The target was the copper chaperone CopZ from Bacteroidota, possibly a single domain of the full protein. Its site combined helical surface with neighbouring loops, and offered small alanine and glycine residues alongside polar and charged ones.

Target sequence: MKRTIYFLVVFILGSSLCLRAQQPKPEWVTIKSANLRCWECKERLDRYLLLEKDNTDNGILQWKINLLQGEIRVQFLPDRTTTGAIKAALNNAGFDADAEKAEPEAYKKLPPVCKRAEDGGGPQKGKPCHIPPVN

Starting minibinder, 70 residues: QGLTMVEIMKLIEEMGLSIAEMRELVKIKSPDDPKMKAFMEKYGVDFSPKEFRNFPMLLRRELRKAEAAA

Structure prediction before any mutation:
């Protein structure tokens, strides 16, 4: 009887230790954004995301914007946020996120260069916009 | 600490808000608004300033999805 109880206690403790070994790992998501093409738009989105990260603890760790491809790679904590919430943040900043369109009121406030191509935004023929302006 | 984005999204699903309710809630601009305080009391939540910034953002997305489905 005592040996049986001993075996059950050891088994329970061993199971608990296995559960404690799991830790959340940062993940990356790549999101296409049709209107994230110009340097001014990167500055705006960087400022928005930095403010949200600092003020809301939203589980975003860092991001990398590729203006030539209209992409953002976002590193996040999957126990604190989701890819859906990250897309919501982009939409709320005025940017499309894959198939999900920006919030209309935020989109209206964007500089003209940060509108979609059909609305006259993005790089123009012979006039690249992915480079910081010269001082 | 406060609610994570995952927990806020789950809370929105569990509330089962109507389109009309979501439209009213996304208009609230201050955590001190009596409508927001009444909402938090009704659902037993206490949004910190950080959560107050996150909740309307996620709710706007859910509202757009609901309006597109209608």
């Amino acid at each position: 009887m005592k040996r049986t109880i001993y075996f059950l206690v050891v088994f329970i403790l061993g199971s608990s230790l296995c559960l404690r070994a799991q830790q959340p790992k940062p993940e990356w998501v790549t999101i296409k954004s049709a209107n994230l093409r110009c340097w001014e738009c990167k500055e705006r989105l960087d400022r928005y995301l930095l403010l949200e990260k600092d003020n809301t603890d939203n589980g975003i760790l860092q991001w990398k914007i590729n203006l030539l491809q209209g992409e953002i790679r976002v590193q996040f904590l999957p126990d604190r946020t989701t890819t859906g919430a990250i897309k919501a943040a982009l939409n709320n900043a005025g940017f499309d996120a894959d198939a999900e369109k920006a919030e209309p009121e935020a989109y209206k406030k964007l500089p003209p260069v940060c509108k979609r191509a059909e609305d006259g935004g993005g790089p123009q023929k012979g006039k690249p916009c992915h480079i910081p302006p010269v001082n | 600490q406060g609610l994570t984005m995952v927990e806020i999204m789950k809370l929105i699903e569990e509330m089962g808000l109507s389109i009309a309710e979501m439209r009213e809630l996304v208009k609230i601009k201050s955590p001190d608004d009596p409508k927001m305080k009444a909402f938090m009391e009704k659902y037993g939540v206490d949004f910190s300033p950080k959560e107050f910034r996150n909740f309307p953002m996620l709710l706007r997305r859910e509202l757009r999805k609901a309006e597109a489905a209608a």

All structures and outcomes here were computed, and none was measured in an experiment. Each trial edited the best binder so far, called the parent, and was compared with it.

In trial 1, predicted affinity after p.Pro56Lys + p.Met57Asn + p.Arg61Tyr stood about level with the parent's. The starting binder could not be placed reliably on the target, so there were no old contacts to compare. In the variant's helix 4, Tyr61 lay against target Gly84, Lys87, Ala88, Asn91 and Glu100, Asn57 hydrogen-bonded to target Glu52 and Asn92, and Lys56 had no lasting partner. The edits were not kept.

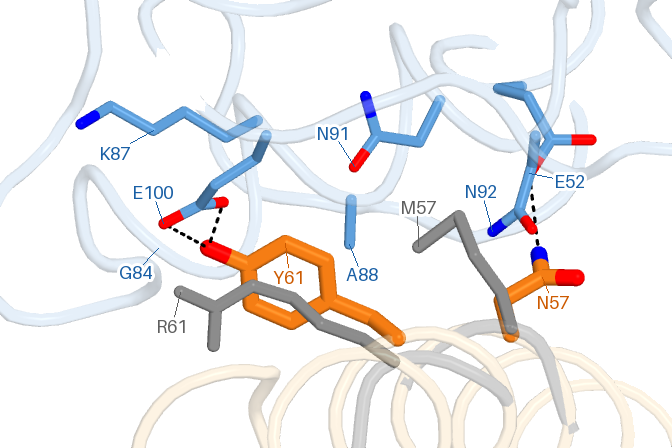
Binder edits p.Arg61Tyr and p.Met57Asn near target Glu52, Ala88, Asn92 and Glu100, with old side chains gray, new ones orange and target residues blue. Throughout, dashed lines are the polar contacts of just the one model drawn; the description keeps to bonds found in a majority of the models.

According to the structural model, p.Met5Asn + p.Val6Leu + p.Gly16Lys decreased binding in trial 2. Two edits fell in helix 1 and the third in a loop. Neither parent nor variant had a dependable placement, so contacts could not explain the loss, and the parent stayed.

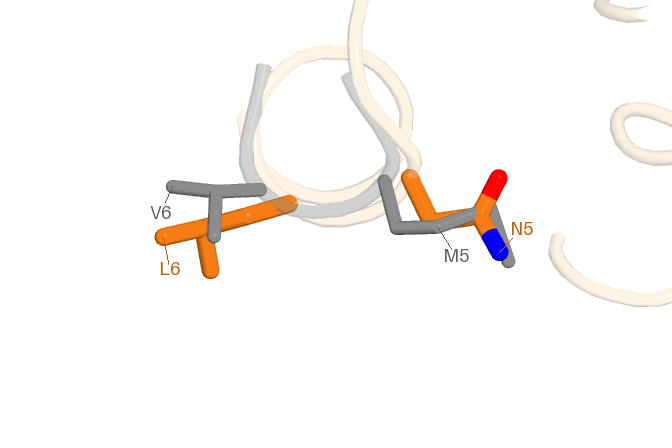
Edits p.Met5Asn and p.Val6Leu on superimposed binders, with no target residue near enough to draw.

In trial 3, p.Met5Asn + p.Arg60Lys seemed to diminish predicted affinity and was dropped. The binding geometry again remained uncertain. Like the previous trial, this one replaced a hydrophobic methionine in helix 1 with a short polar amide, a possible common cause that could not be separated from the accompanying helix 4 edit.

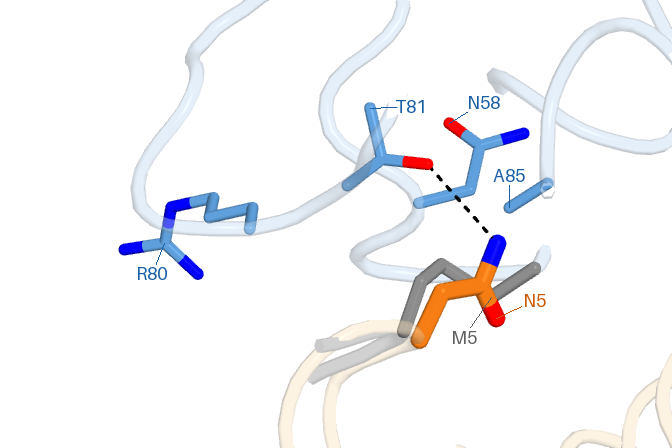
Edit p.Met5Asn with target Asn58, Arg80, Thr81 and Ala85.

For p.Met9Glu in trial 4, the prediction in a word was better. The binder now took a well-defined position, with Glu9 in helix 1 resting on target Thr82 and hydrogen-bonding to it and to the backbone of target Ala85. A carboxylate accepts hydrogen bonds far more readily than methionine does, which probably helped anchor the helix. This variant became the parent.

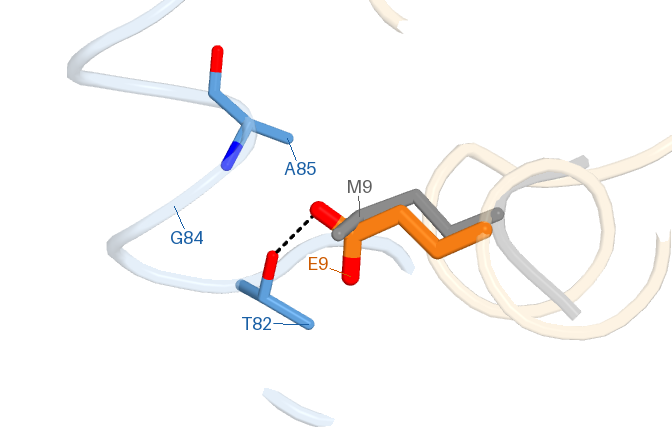
Edit p.Met9Glu with target Thr82, Gly84 and Ala85.

In trial 5, the binder bearing p.Val6Trp + p.Lys50Ser + p.Asn54Leu was predicted to stick far worse than the parent. Previously, Val6 in helix 1 had nestled against target Arg80 and Thr81, while Lys50 and Asn54 in helix 4 met target Thr56. The variant lost any reliable placement and was discarded. Tryptophan may have been too bulky beside the target loop, though either other edit could have contributed.

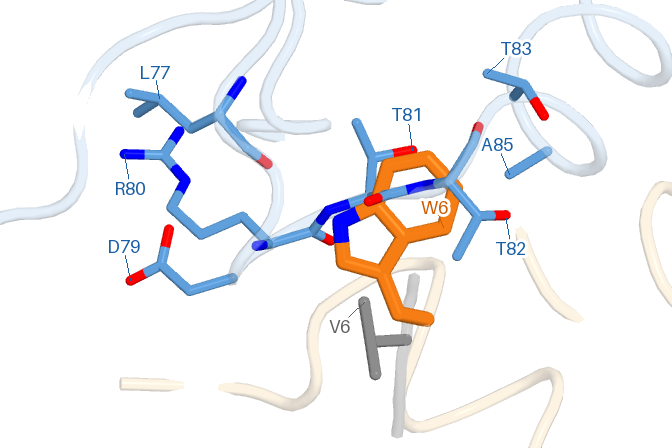
Edit p.Val6Trp on superimposed binders, with target Asp79, Arg80, Thr81 and Thr82.

In the presence of p.Glu14Lys + p.Arg61Tyr, in trial 6, modelled binding appeared greatly enhanced. Binder Arg61 had formed a salt bridge with target Glu100 and a hydrogen bond to the target's Gly84 backbone. Tyr61 instead lay across target Gly84, Lys87, Ala88 and Glu100, where the small residues plausibly left room for a flat ring. Binder Arg60 gained a salt bridge to target Glu103 and binder Lys65 reached target Glu100, while binder Glu9 lost its bond to target Ala85. Position 14 in helix 1 stayed off the interface, making tyrosine the likelier, though unproven, cause. Both edits were carried forward.

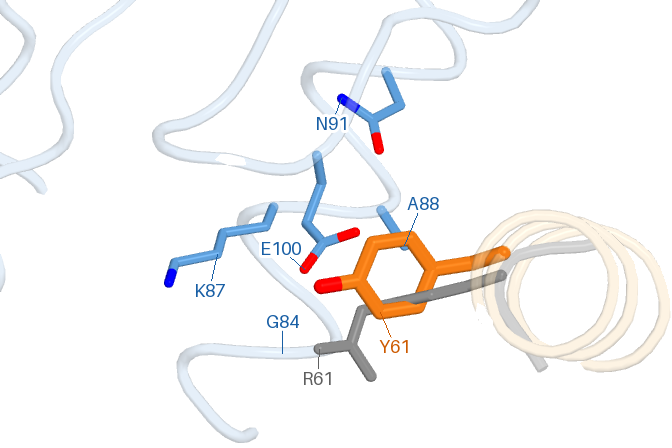
Edit p.Arg61Tyr with target Gly84, Lys87, Ala88, Asn91 and Glu100.

In trial 7, computed affinity after p.Leu25Ile + p.Lys35Glu + p.Pro56Ile stood above the parent's. These positions, in helices 2, 3 and 4, had no persistent target contact before or after, and binder Arg60 lost a hydrogen bond to target Asn92. The contacts did not explain the gain, although removing proline might have steadied helix 4. All three edits were kept.

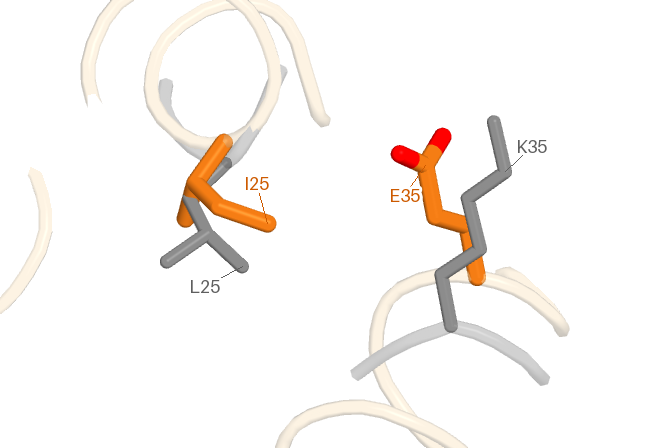
Edits p.Leu25Ile and p.Lys35Glu, with no target residue near enough to draw.

According to the model, p.Val6Ile + p.Glu9Met decreased binding in trial 8. Binder Ile6 preserved valine's backbone hydrogen bond with target Arg80 and also reached target Asp79 and Thr82. Binder Met9, however, only grazed target Thr82, where glutamate had hydrogen-bonded, and binder Lys65 left target Glu100. Together with trial 4, this pointed to the missing carboxylate. The parent was retained.

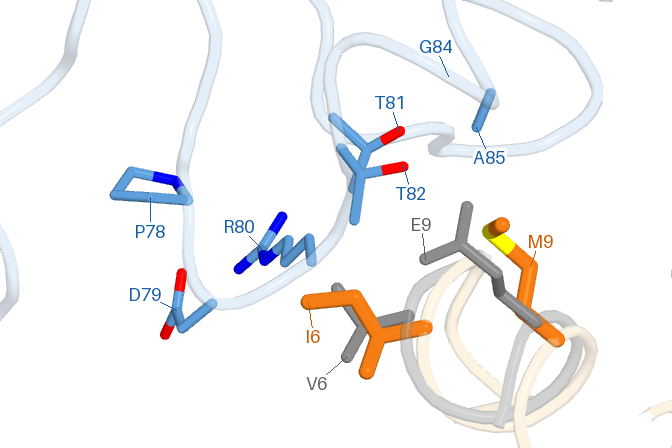
Edits p.Val6Ile and p.Glu9Met with target Asp79, Arg80, Thr81, Thr82 and Ala85.

In trial 9, p.Glu7Phe + p.Asn54Val seemed to diminish predicted affinity sharply. Position 7 in helix 1 had no steady partner in either form. Binder Val54 sat against target Thr56, which asparagine had merely brushed, and binder Arg60 regained its bond to target Asn92. Nothing in these contacts accounted for so large a loss, and the pair was dropped.

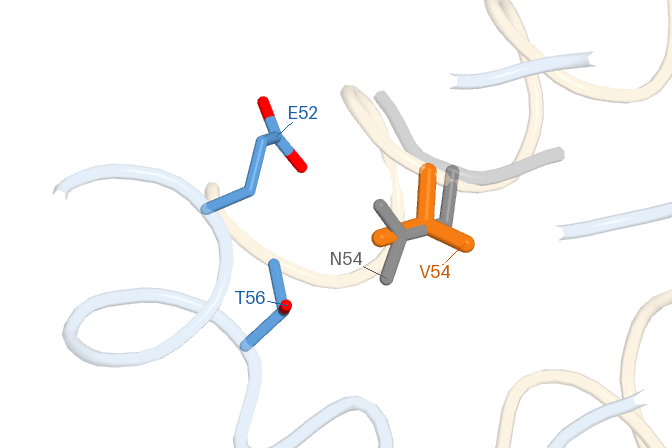
Edit p.Asn54Val with target Glu52 and Thr56.

For p.Met5Glu in trial 10, the prediction in short was far worse. Binder Met5 had leaned on target Asn58, Thr81 and Ala85. Glutamate kept the backbone bond with target Arg80 and added a hydrogen bond to target Thr81, but no longer met target Asn58. Partly burying a charge where methionine had fitted probably cost more than the new bond returned. The edit was not kept.

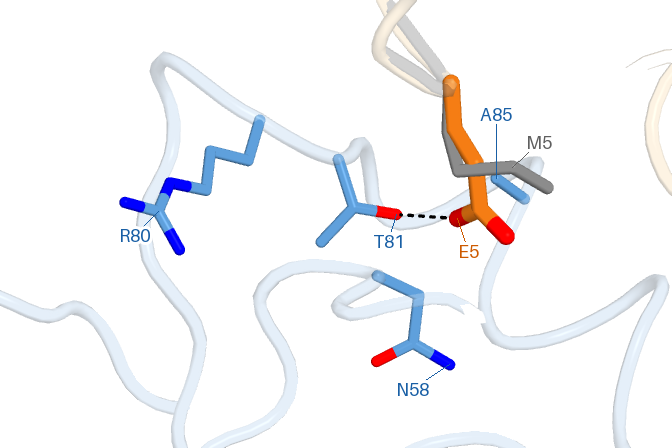
Edit p.Met5Glu with target Asn58, Arg80, Thr81 and Ala85.

In trial 11, the binder bearing p.Glu7His + p.Arg64Lys was expected to stick about as well as the parent. Lys64 in helix 4 reproduced arginine's hydrogen bond to target Asn91 and salt bridge with target Glu103, and added a bond to the backbone of target Lys101. Binder position 7 remained out of contact. Either positive side chain apparently served at position 64, and the parent stayed.

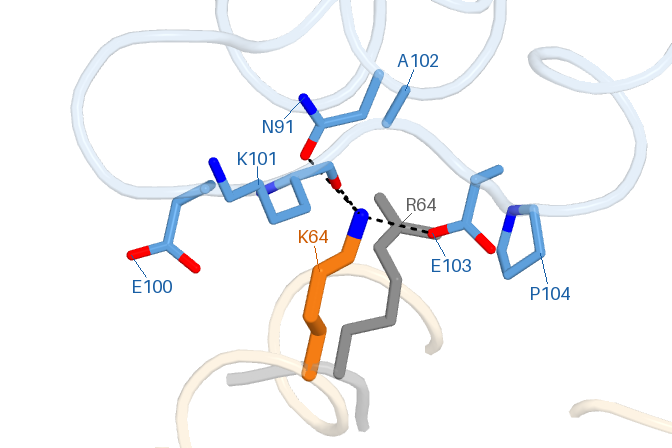
Edit p.Arg64Lys with target Asn91, Lys101 and Glu103.

In the presence of p.Lys50Arg + p.Leu58Ala, in trial 12, modelled binding appeared greatly diminished. In the parent's helix 4, Lys50 had lain along target Asn55 and Thr56, bonding to the former's backbone, while Leu58 covered target Ala85. The variant could not be positioned with confidence and was rejected. Shortening leucine may have left a hydrophobic gap, but its effect was not isolated from the arginine's.

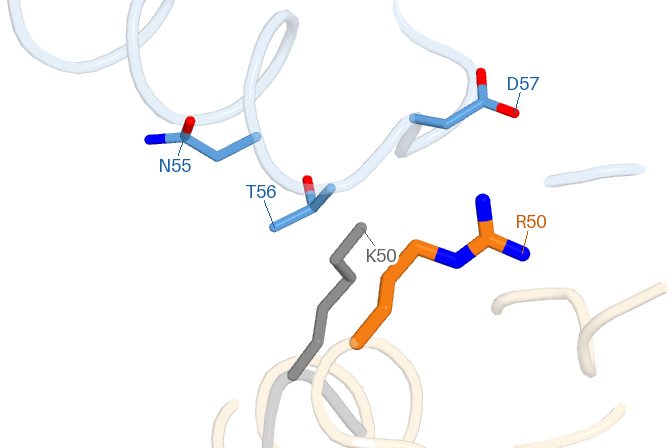
Edit p.Lys50Arg with target Asn55, Thr56 and Asp57.

In trial 13, predicted affinity after p.Glu9Arg + p.Leu58Phe stood far below the parent's. Binder Arg9 scarcely reached target Thr82 and lacked glutamate's hydrogen bond, consistent with a preference for an acceptor there. Binder Phe58 met target Ala85 as leucine had, though its bulk might also have mattered. Neither edit was kept.

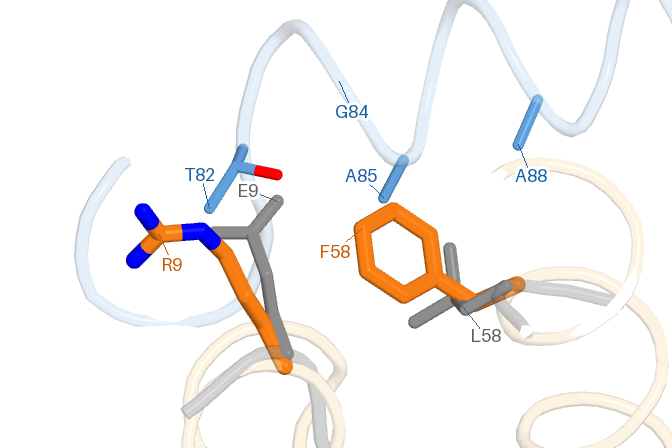
Edits p.Leu58Phe and p.Glu9Arg with target Thr82, Gly84, Ala85 and Ala88.

According to the structural model, p.Lys50Arg + p.Met57Phe strongly decreased binding in trial 14. Binder Arg50 still touched target Thr56 but lost lysine's hold on target Asn55. Binder Phe57 covered target Ala88, Ala89 and Asn92, just as methionine had. The lost contact, a poorer fit of the rigid ring, or both could have been responsible. The parent remained.

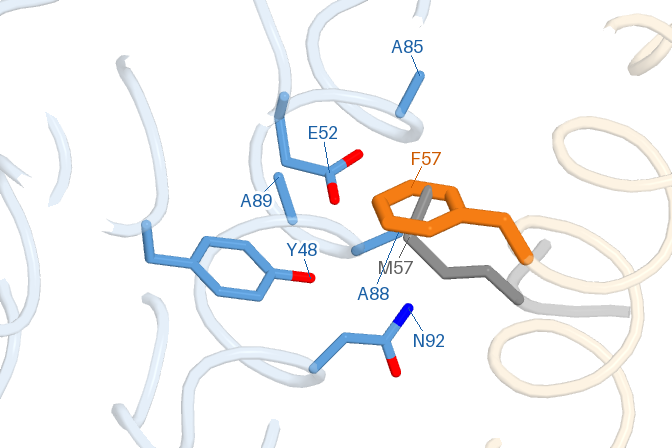
Edit p.Met57Phe with target Tyr48, Glu52, Ala88, Ala89 and Asn92.

In trial 15, p.Leu58Tyr + p.Lys65Asn seemed to diminish computed affinity severely and was discarded. Binder Tyr58 extended leucine's contact from target Ala85 to Ala88, while the shorter Asn65 in helix 4 largely withdrew from target Glu100. New contacts elsewhere, including a hydrogen bond from binder Tyr61 to target Glu100, did not compensate. Every replacement of binder Leu58 had accompanied a large loss, suggesting that leucine's size suited the spot, although none was tested alone.

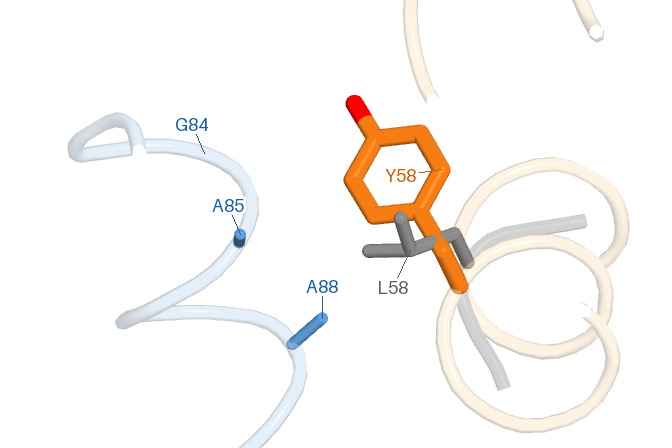
Edit p.Leu58Tyr with target Gly84, Ala85 and Ala88.

For p.Gly16Lys + p.Arg60Gly in trial 16, the prediction in a word was better, and both edits were kept. Binder loop position 16 had no stable target contact before or after. Gly60 gave up arginine's salt bridge with target Glu103, and binder Arg64 lost its own bridge to that residue and its bond to target Asn91. The contacts left the gain unexplained, but suggested that these polar links were dispensable.

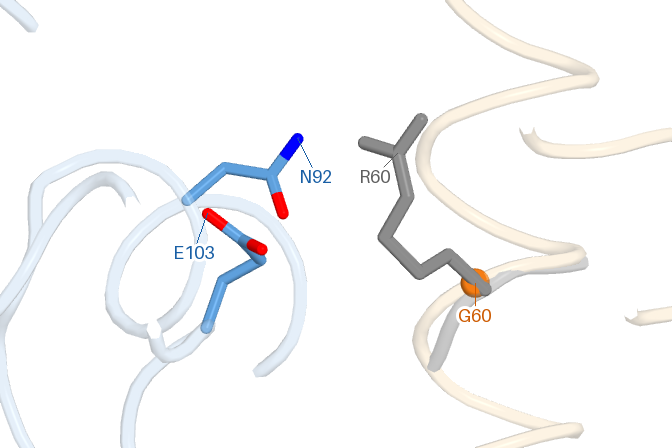
Edit p.Arg60Gly with target Asn92 and Glu103.

In trial 17, the binder bearing p.Gln1Leu + p.Lys65Met was predicted to stick far worse than the parent. The binder's terminal Gln1 had only skimmed target Asp57, whereas its Lys65 had rested on target Glu100. The variant had no trustworthy placement and was dropped. As in trial 15, removing a positive charge beside that glutamate was a plausible but unisolated cause.

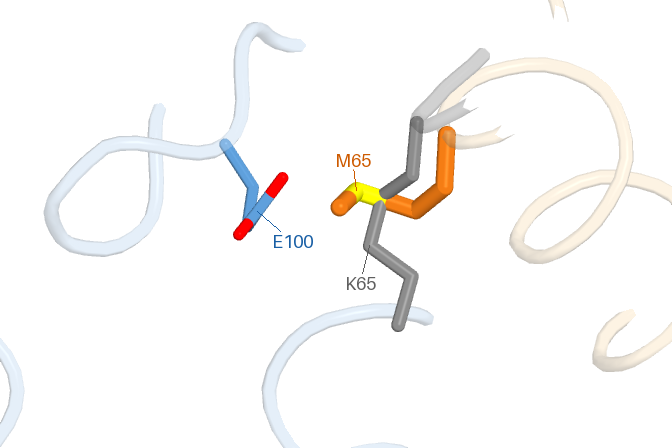
Edit p.Lys65Met with target Glu100.

The best design overall came from trial 16 and was predicted to bind far better than the start. It carried p.Met9Glu + p.Glu14Lys + p.Gly16Lys + p.Leu25Ile + p.Lys35Glu + p.Pro56Ile + p.Arg60Gly + p.Arg61Tyr.

Final sequence: QGLTMVEIEKLIEKMKLSIAEMREIVKIKSPDDPEMKAFMEKYGVDFSPKEFRNFIMLLGYELRKAEAAA

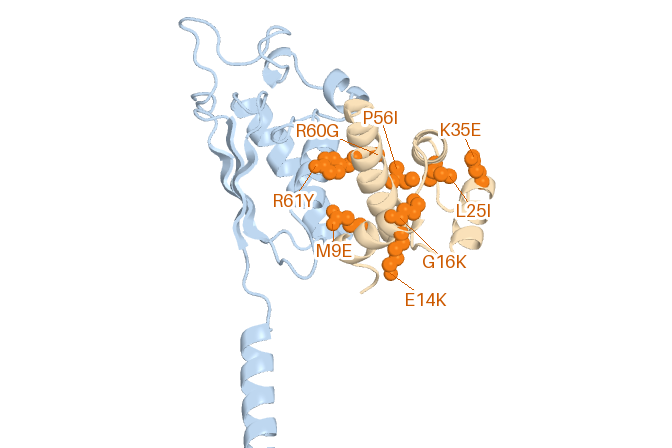
The whole final complex, with the target pale blue, the binder pale orange and side chains that differ from the start as orange spheres.

The predictions favored a binder that engaged this target through two helices. In helix 1, hydrophobic Met5 and compact Val6 lay against target Thr81 and made backbone hydrogen bonds with target Arg80. Binder Glu9 supplied a hydrogen-bond acceptor for target Thr82, and was the only gain traced to a single edit.

In helix 4, the favored arrangement put flexible, nonpolar Met57 and medium-sized Leu58 over target Ala85, Ala88 and Ala89, and the ring of Tyr61 over target Gly84 and Ala88. Polar binder residues flanked this patch: Lys50 and Asn54 at target Thr56, Arg53 in a salt bridge with target Glu52, arginine or lysine at position 64 near target Glu103, and Lys65 at target Glu100.

The predictions most clearly disfavored a negative charge at binder position 5. Less certainly, because the edits came in groups, they argued against asparagine at 5, tryptophan at 6, phenylalanine at 7 or 57, a much smaller or aromatic residue at 58, and replacing Glu9, Lys50, Asn54 or Lys65. Extra polar contacts were a poor guide on their own, since predicted binding fell in several variants that gained hydrogen bonds and rose in one that gave up salt bridges.